A nanobody against a TlpA family disulfide reductase

The surface covered by this nanobody was made up of several loops, adjoining helical segments and a small part of a strand. It belonged to a TlpA family protein disulfide reductase from Carboxylicivirga, of which the sequence shown may be one domain. Nothing was measured in a laboratory: every structure was computed, and every effect was called from a prediction.

Target sequence: MLAQEVENITISQLKERVAAGADTLYVINFWATWCHPCVEELPIFESDEVQQLGSNLKVLLVSLDFKSQKEKQLLPFLSKRQIKPEVVLLDERNPNEWIDKIDATWSGAIPATVVYHQKKKAFHEGEMDVPSLLELISNVQ

Starting nanobody: DVQLQASGGGSVQAGGSLRLSCVASQNIDIFPILGWYRQVPGSQRERVALIFDDYPAYAGSVEGRFTISRDNAKNSIYLQMNNLKPEDSAVYYCRANGSYDYWGQGTQVTVSS

The two are predicted to dock like this:
Amino acid sequence: MLAQEVENITISQLKERVAAGADTLYVINFWATWCHPCVEELPIFESDEVQQLGSNLKVLLVSLDFKSQKEKQLLPFLSKRQIKPEVVLLDERNPNEWIDKIDATWSGAIPATVVYHQKKKAFHEGEMDVPSLLELISNVQ
Amino acid sequence: DVQLQASGGGSVQAGGSLRLSCVASQNIDIFPILGWYRQVPGSQRERVALIFDDYPAYAGSVEGRFTISRDNAKNSIYLQMNNLKPEDSAVYYCRANGSYDYWGQGTQVTVSS
């Protein structure tokens, strides 16, 4: 089985991608392989309830795994778990450059999820289930 | 399971200094995110300082005045707080975030004008 390709991305590049996405509903989750509750919640992003929201949905999993651990830890994890949504690796050194750019109330802890639709944003820190993810999405539709 | 013991709080006049300490019951170098947070009654906890992958970061309101550090040999995280202001009064909590999320019990800092 071929390993999933994982792009390195800055927060500025992430926000540019969202801005270019027009009517796309972005569901962006911050996680890492070392984060147990992050890993436990991953299936909610592929749930039938979320996927039924339509073809304009984009799930993006933003990993906080260390860049030096990409080949030894992140890529094998994605292959073993058969993770289907796009995964990118956060390429930021200074937490001041990315935490507050996502949400001023974010403590910097993961899991955390931000949703964007057009000019609306909603943010949640902490583990979620499918109903709470759908509620978060409803705040930007 | 990990226990975090925060200490070093107290009362100080504005312009003064305090040093907070947080001792972990286990090796802290396995936690990718270490930090200090604070809370006043009726508000959410707010980020004060954290270390991620050896890079410290600070809330804008404390930058230049506070310094986070760690000593892995002592399983300890520190917050040096200089030029304290009354608005810095809060309960300060240390945090270790890794495979699970652990919080210290808090230590009160009170700054009088």

Residues were numbered sequentially along each chain, not by an antibody convention. Each trial mutated the best nanobody so far, called the template, and was compared with it.

In the first trial, arginine 95 to glutamine, placed in the template, was predicted to shift binding very unfavorably. This CDR3 arginine had formed a hydrogen bond with target Ser107 and a salt bridge with target Glu125. The variant could not be placed reliably on the target. Glutamine is shorter and uncharged, so the arginine's reach and charge probably helped anchor the loop. Arg95 was kept.

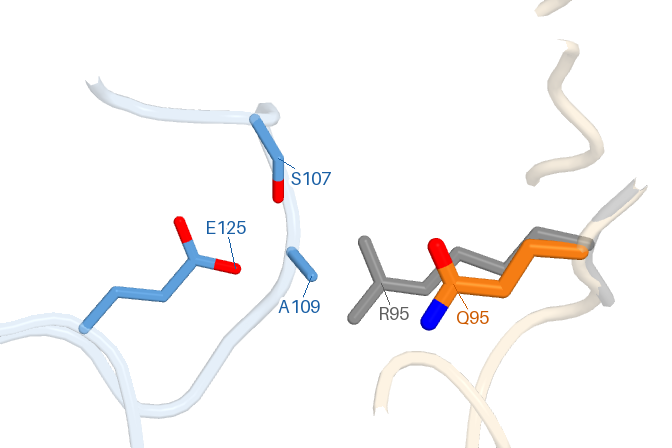
Arginine 95 to glutamine, overlaid on the earlier pose near target Ser107, Ala109 and Glu125, with the old side chain gray, the new one orange and target residues blue. Only one of the repeated predictions is pictured each time, with dashes for its possible hydrogen bonds; the description keeps to bonds found in a majority of the models.

Asparagine 97 to glutamine, also in CDR3, greatly improved predicted binding. The asparagine had only grazed target Trp34, Ala109 and Ile110. Glutamine rested against Ala109 and Ile110 and made a hydrogen bond to the Ile110 backbone, while nanobody Leu50 gained contact with target Ile99. One extra methylene apparently brought the amide within reach of its partner. This variant became the template.

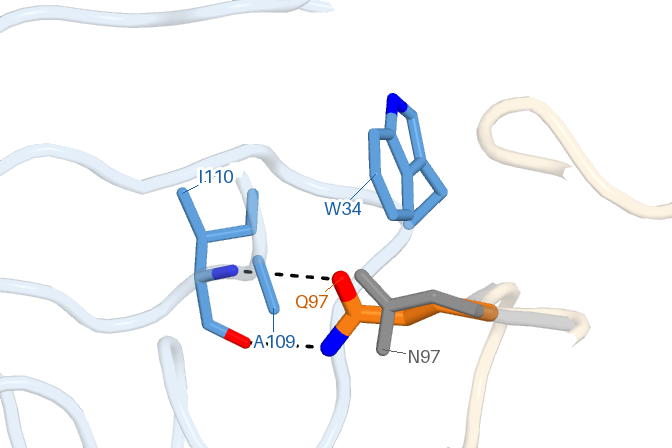
Asparagine 97 to glutamine, with target Trp34, Ala109 and Ile110.

Glycine 98 to threonine was evaluated next, and the computed call was unfavorable. Both residues only brushed target Trp34 and Cys35, and nanobody Pro32 lost its contact with target Phe66. The branched side chain added no useful contact and may have restricted a CDR3 backbone shape that glycine allowed. It was discarded.

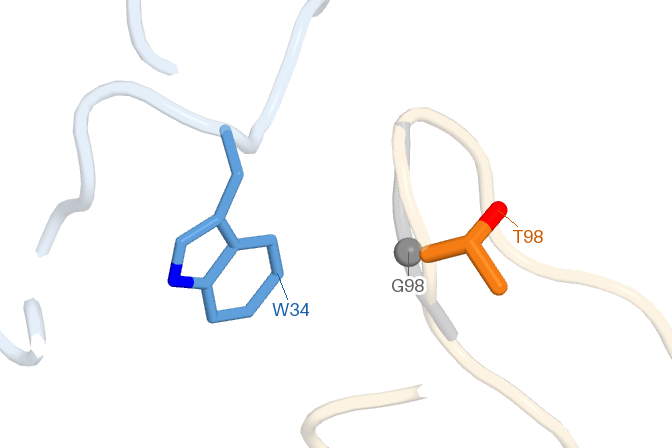
Glycine 98 to threonine, beside target Trp34.

Serine 99 to glutamate, compared with the template, was predicted to enhance affinity. The backbone hydrogen bond to target His36 persisted, and the longer side chain now lay against that histidine. Elsewhere, Arg47 of the nanobody framework gained a hydrogen bond to target Asn96. A carboxylate may suit the neighborhood of an imidazole ring, which can carry positive charge, although no salt bridge appeared. Glu99 was carried forward.

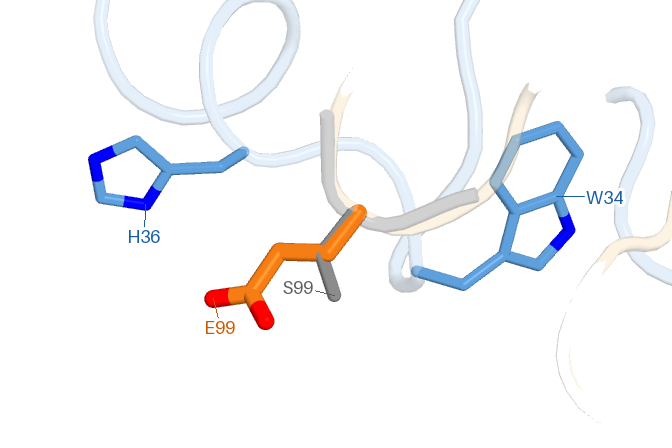
Serine 99 to glutamate, with target Trp34 and His36.

Introducing aspartate 101 to phenylalanine shifted modelled binding unfavorably. The aspartate had made only marginal contact with target Ala109, and the ring found no lasting partner. Nanobody Arg95 also lost its salt bridge to target Glu125, suggesting that Asp101 acted indirectly, perhaps by helping to position the arginine. The aspartate stayed.

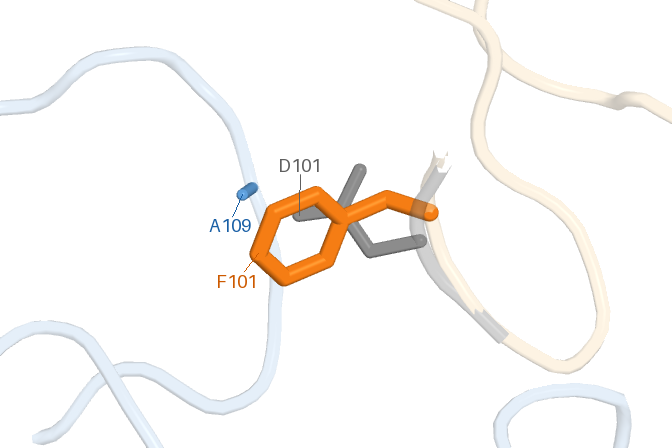
Aspartate 101 to phenylalanine, near target Ala109.

Tyrosine 55 to glycine, in CDR2, sharply weakened predicted binding. The tyrosine had leaned on target Arg93, whereas glycine held no contact. Nanobody Leu50 parted from target Pro95, and nanobody Phe52 from target Leu64 and Phe66, though nanobody Arg47 gained contact with target Ile99. An aromatic ring makes a good partner for arginine, and this one probably steadied its CDR2 neighbors too. The mutation was rejected.

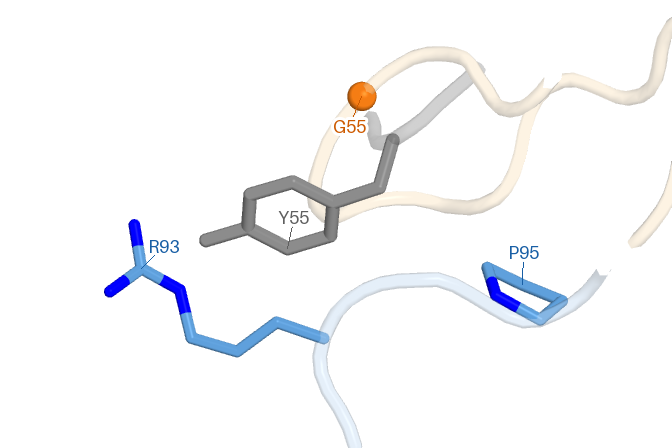
Tyrosine 55 to glycine, with target Arg93 and Pro95.

When glutamate 99 to phenylalanine was assessed, the prediction was unfavorable. Like glutamate, phenylalanine kept the backbone hydrogen bond and lay against target His36, so the contacts did not explain the difference. Together with the serine result, this hinted that the position favored glutamate for its charge or flexibility rather than for bulk alone. Glu99 remained.

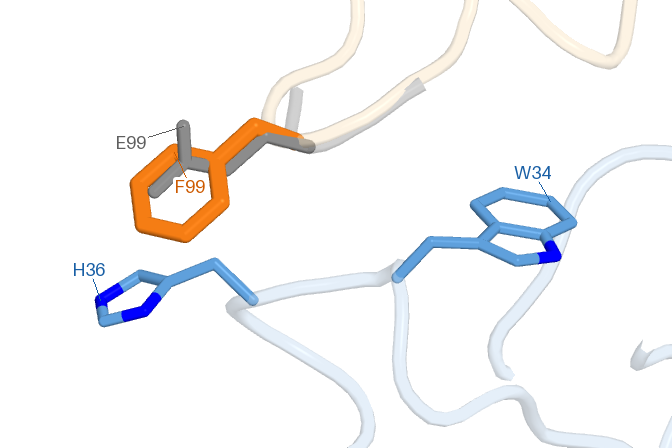
Glutamate 99 to phenylalanine, with target Trp34 and His36.

Relative to the template, glycine 98 to tyrosine was expected to reduce affinity. The ring settled against target Trp34, which glycine had hardly reached, and nanobody Tyr55 gained contact with target Pro95. However, nanobody Arg95 lost both its hydrogen bond to target Ser107 and its salt bridge to target Glu125. Accommodating the ring seemed to cost more than the new contacts repaid, and glycine was retained.

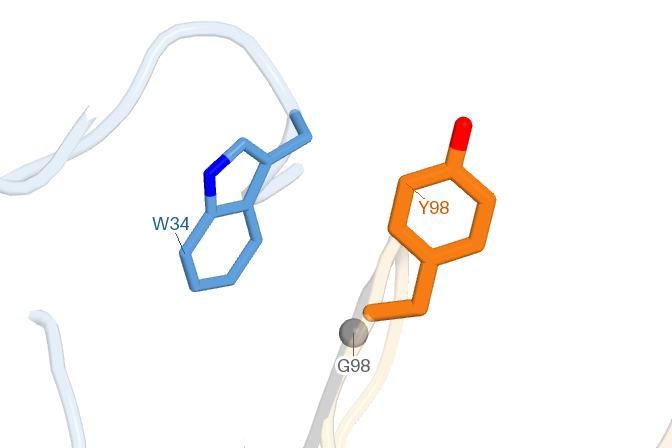
Glycine 98 to tyrosine, beside target Trp34.

Isoleucine 30 to leucine and phenylalanine 52 to histidine, placed together in the template, shifted predicted binding favorably. Position 30, in CDR1, had no persistent target contact with either residue. In CDR2, Phe52 had sat against target Leu64, Phe66, Pro95 and Trp98. Histidine kept all of these but Pro95 and added a hydrogen bond to the Leu64 backbone. Nanobody Arg47 and Ala57 also gained contacts with target Ile99 and Asn96, respectively. A flat ring able to hydrogen bond plausibly suited this hydrophobic patch with its accessible backbone, but neither mutation was tested alone, so the credit could not be assigned. Both entered the template.

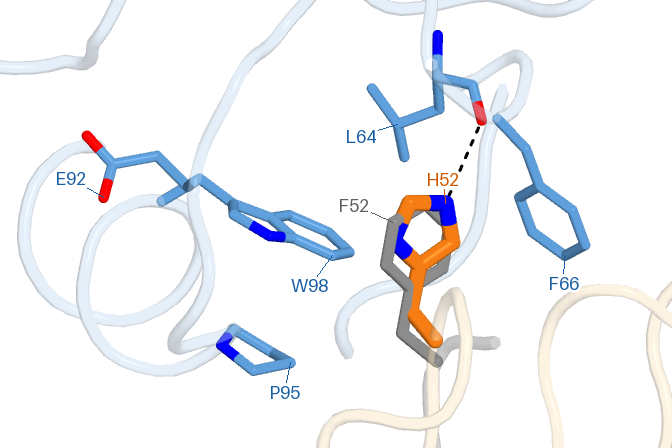
Phenylalanine 52 to histidine, with target Leu64, Phe66, Glu92, Pro95 and Trp98.

Proline 56 to glutamine weakened computed binding. The proline had skimmed target Asn94 and Pro95, and glutamine skimmed only the latter. So small a change in contacts explained little; proline's rigidity may have helped hold CDR2 in shape. The proline was kept.

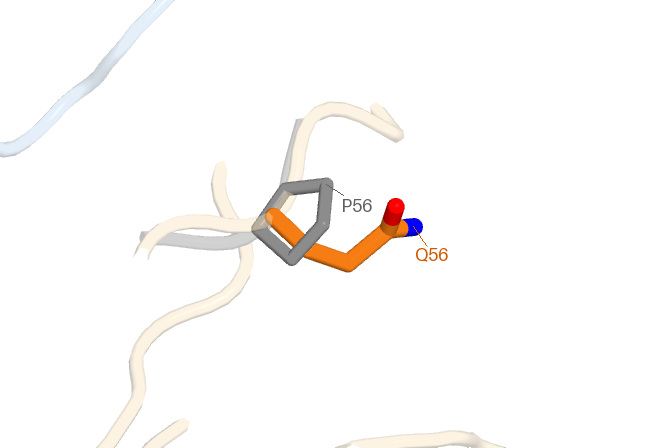
Aspartate 53's neighbor in CDR2, proline 56, changed to glutamine, with no target residue near enough to draw.

Aspartate 53 to glycine was evaluated, and the predicted effect on binding was about neutral. The aspartate had rested against target Phe66, and glycine retained only a glancing contact. A carboxylate is an indifferent partner for a hydrophobic ring, which may be why its removal cost so little. The template was left unchanged.

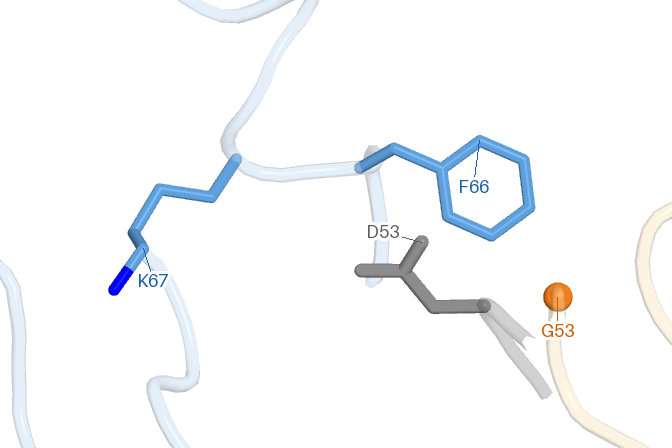
Aspartate 53 to glycine, with target Phe66 and Lys67.

Glycine 98 to aspartate, compared with the template, was predicted to reduce affinity severely. Where glycine had lightly met target Trp34 and Cys35, the variant yielded no dependable arrangement of the complex. Branched, aromatic and acidic replacements had now all fared worse, suggesting a need for glycine's small size or backbone freedom. A negative charge beside nanobody Glu99 may have added to the penalty. Gly98 stayed.

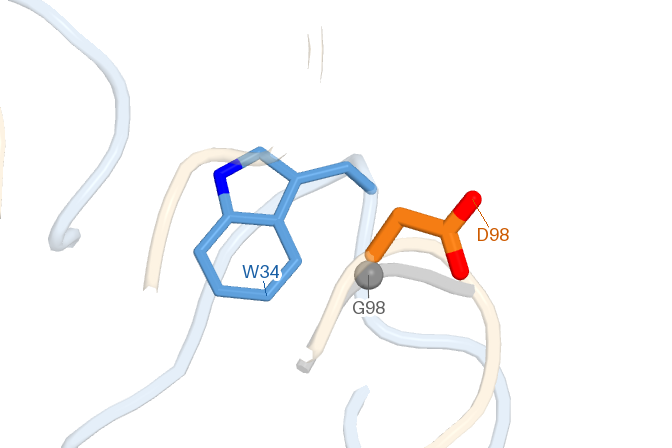
Glycine 98 to aspartate, beside target Trp34.

Placing isoleucine 33 to threonine in the template shifted modelled binding very unfavorably. This CDR1 isoleucine had pressed against target Trp34, a contact that threonine did not sustain. Nanobody His52 lost its hydrogen bond and other contact with target Leu64, and nanobody Leu50 lost target Ile99. New contacts from nanobody Tyr55 to target Asn94 and from nanobody Arg95 to target Ala109 did not compensate. The smaller, more polar residue probably covered the tryptophan poorly and unsettled nearby CDR2. It was not adopted.

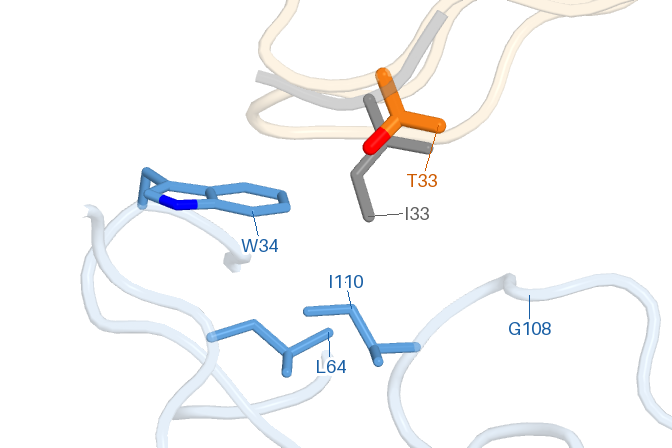
Isoleucine 33 to threonine, with target Trp34, Leu64, Gly108 and Ile110.

Isoleucine 33 to threonine combined with aspartate 101 to tyrosine greatly weakened predicted binding. The original residues had contacted target Trp34 and, faintly, target Ala109, but the double mutant could not be positioned with any certainty. Thr33 alone had already been very costly, so the trial showed only that Tyr101 did not rescue it. Neither was kept.

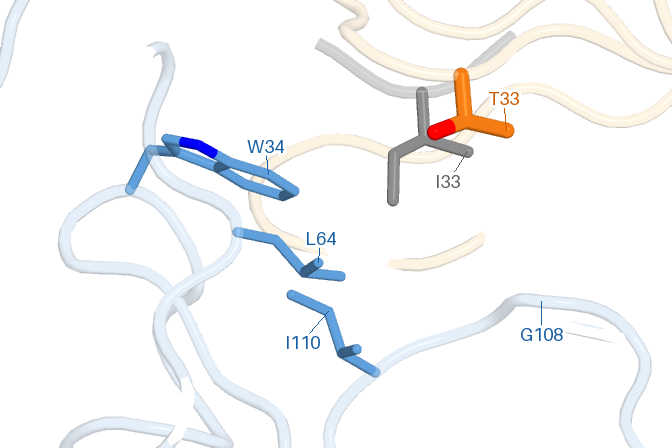
Isoleucine 33 to threonine in the double mutant, with target Trp34, Leu64, Gly108 and Ile110.

Tyrosine 58 to isoleucine was assessed for its effect on binding, and the computed call was roughly neutral. Both residues made a hydrogen bond to target Asn96 through their own backbone, which probably explained why the side chain mattered little. The tyrosine was retained.

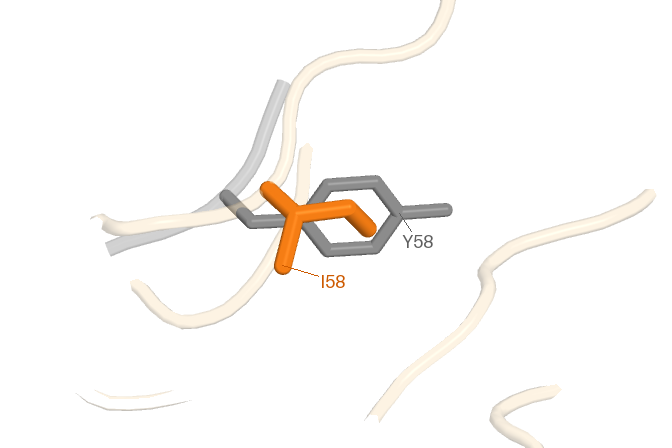
Tyrosine 58 to isoleucine, with no target residue close enough to appear.

The best design overall carried isoleucine 30 to leucine, phenylalanine 52 to histidine, asparagine 97 to glutamine and serine 99 to glutamate. It was predicted to bind far better than the starting nanobody, with a confidently modelled interface.

Final nanobody: DVQLQASGGGSVQAGGSLRLSCVASQNIDLFPILGWYRQVPGSQRERVALIHDDYPAYAGSVEGRFTISRDNAKNSIYLQMNNLKPEDSAVYYCRAQGEYDYWGQGTQVTVSS

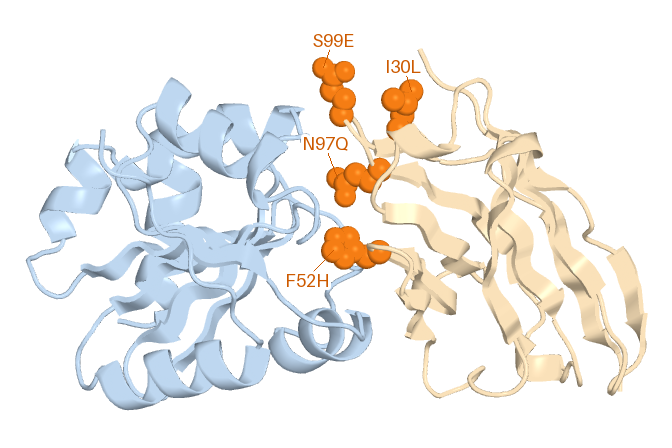
The final complex, with the target pale blue, the nanobody pale orange and the side chains that differ from the start as orange spheres.

Against this target, the predictions favored a nanobody with a long, positive Arg95 reaching target Ser107 and Glu125, and Gln97 reaching the target Ile110 backbone. They favored hydrophobic Ile33 against target Trp34, aromatic Tyr55 against target Arg93, and Glu99 beside target His36. His52, in company with Leu30, was preferred at the patch around target Leu64. Nanobody Tyr37, Arg47, Leu50 and Tyr100 also contributed contacts but were never varied.

The predictions disfavored shortening and neutralizing the arginine at nanobody position 95, removing the ring at 55, putting a small polar residue at 33, or adding aromatic bulk at 99 or 101. Gly98 and Pro56 were best left alone despite their scant contacts, probably because they shaped the loops, whereas positions 53 and 58 tolerated the replacements tried.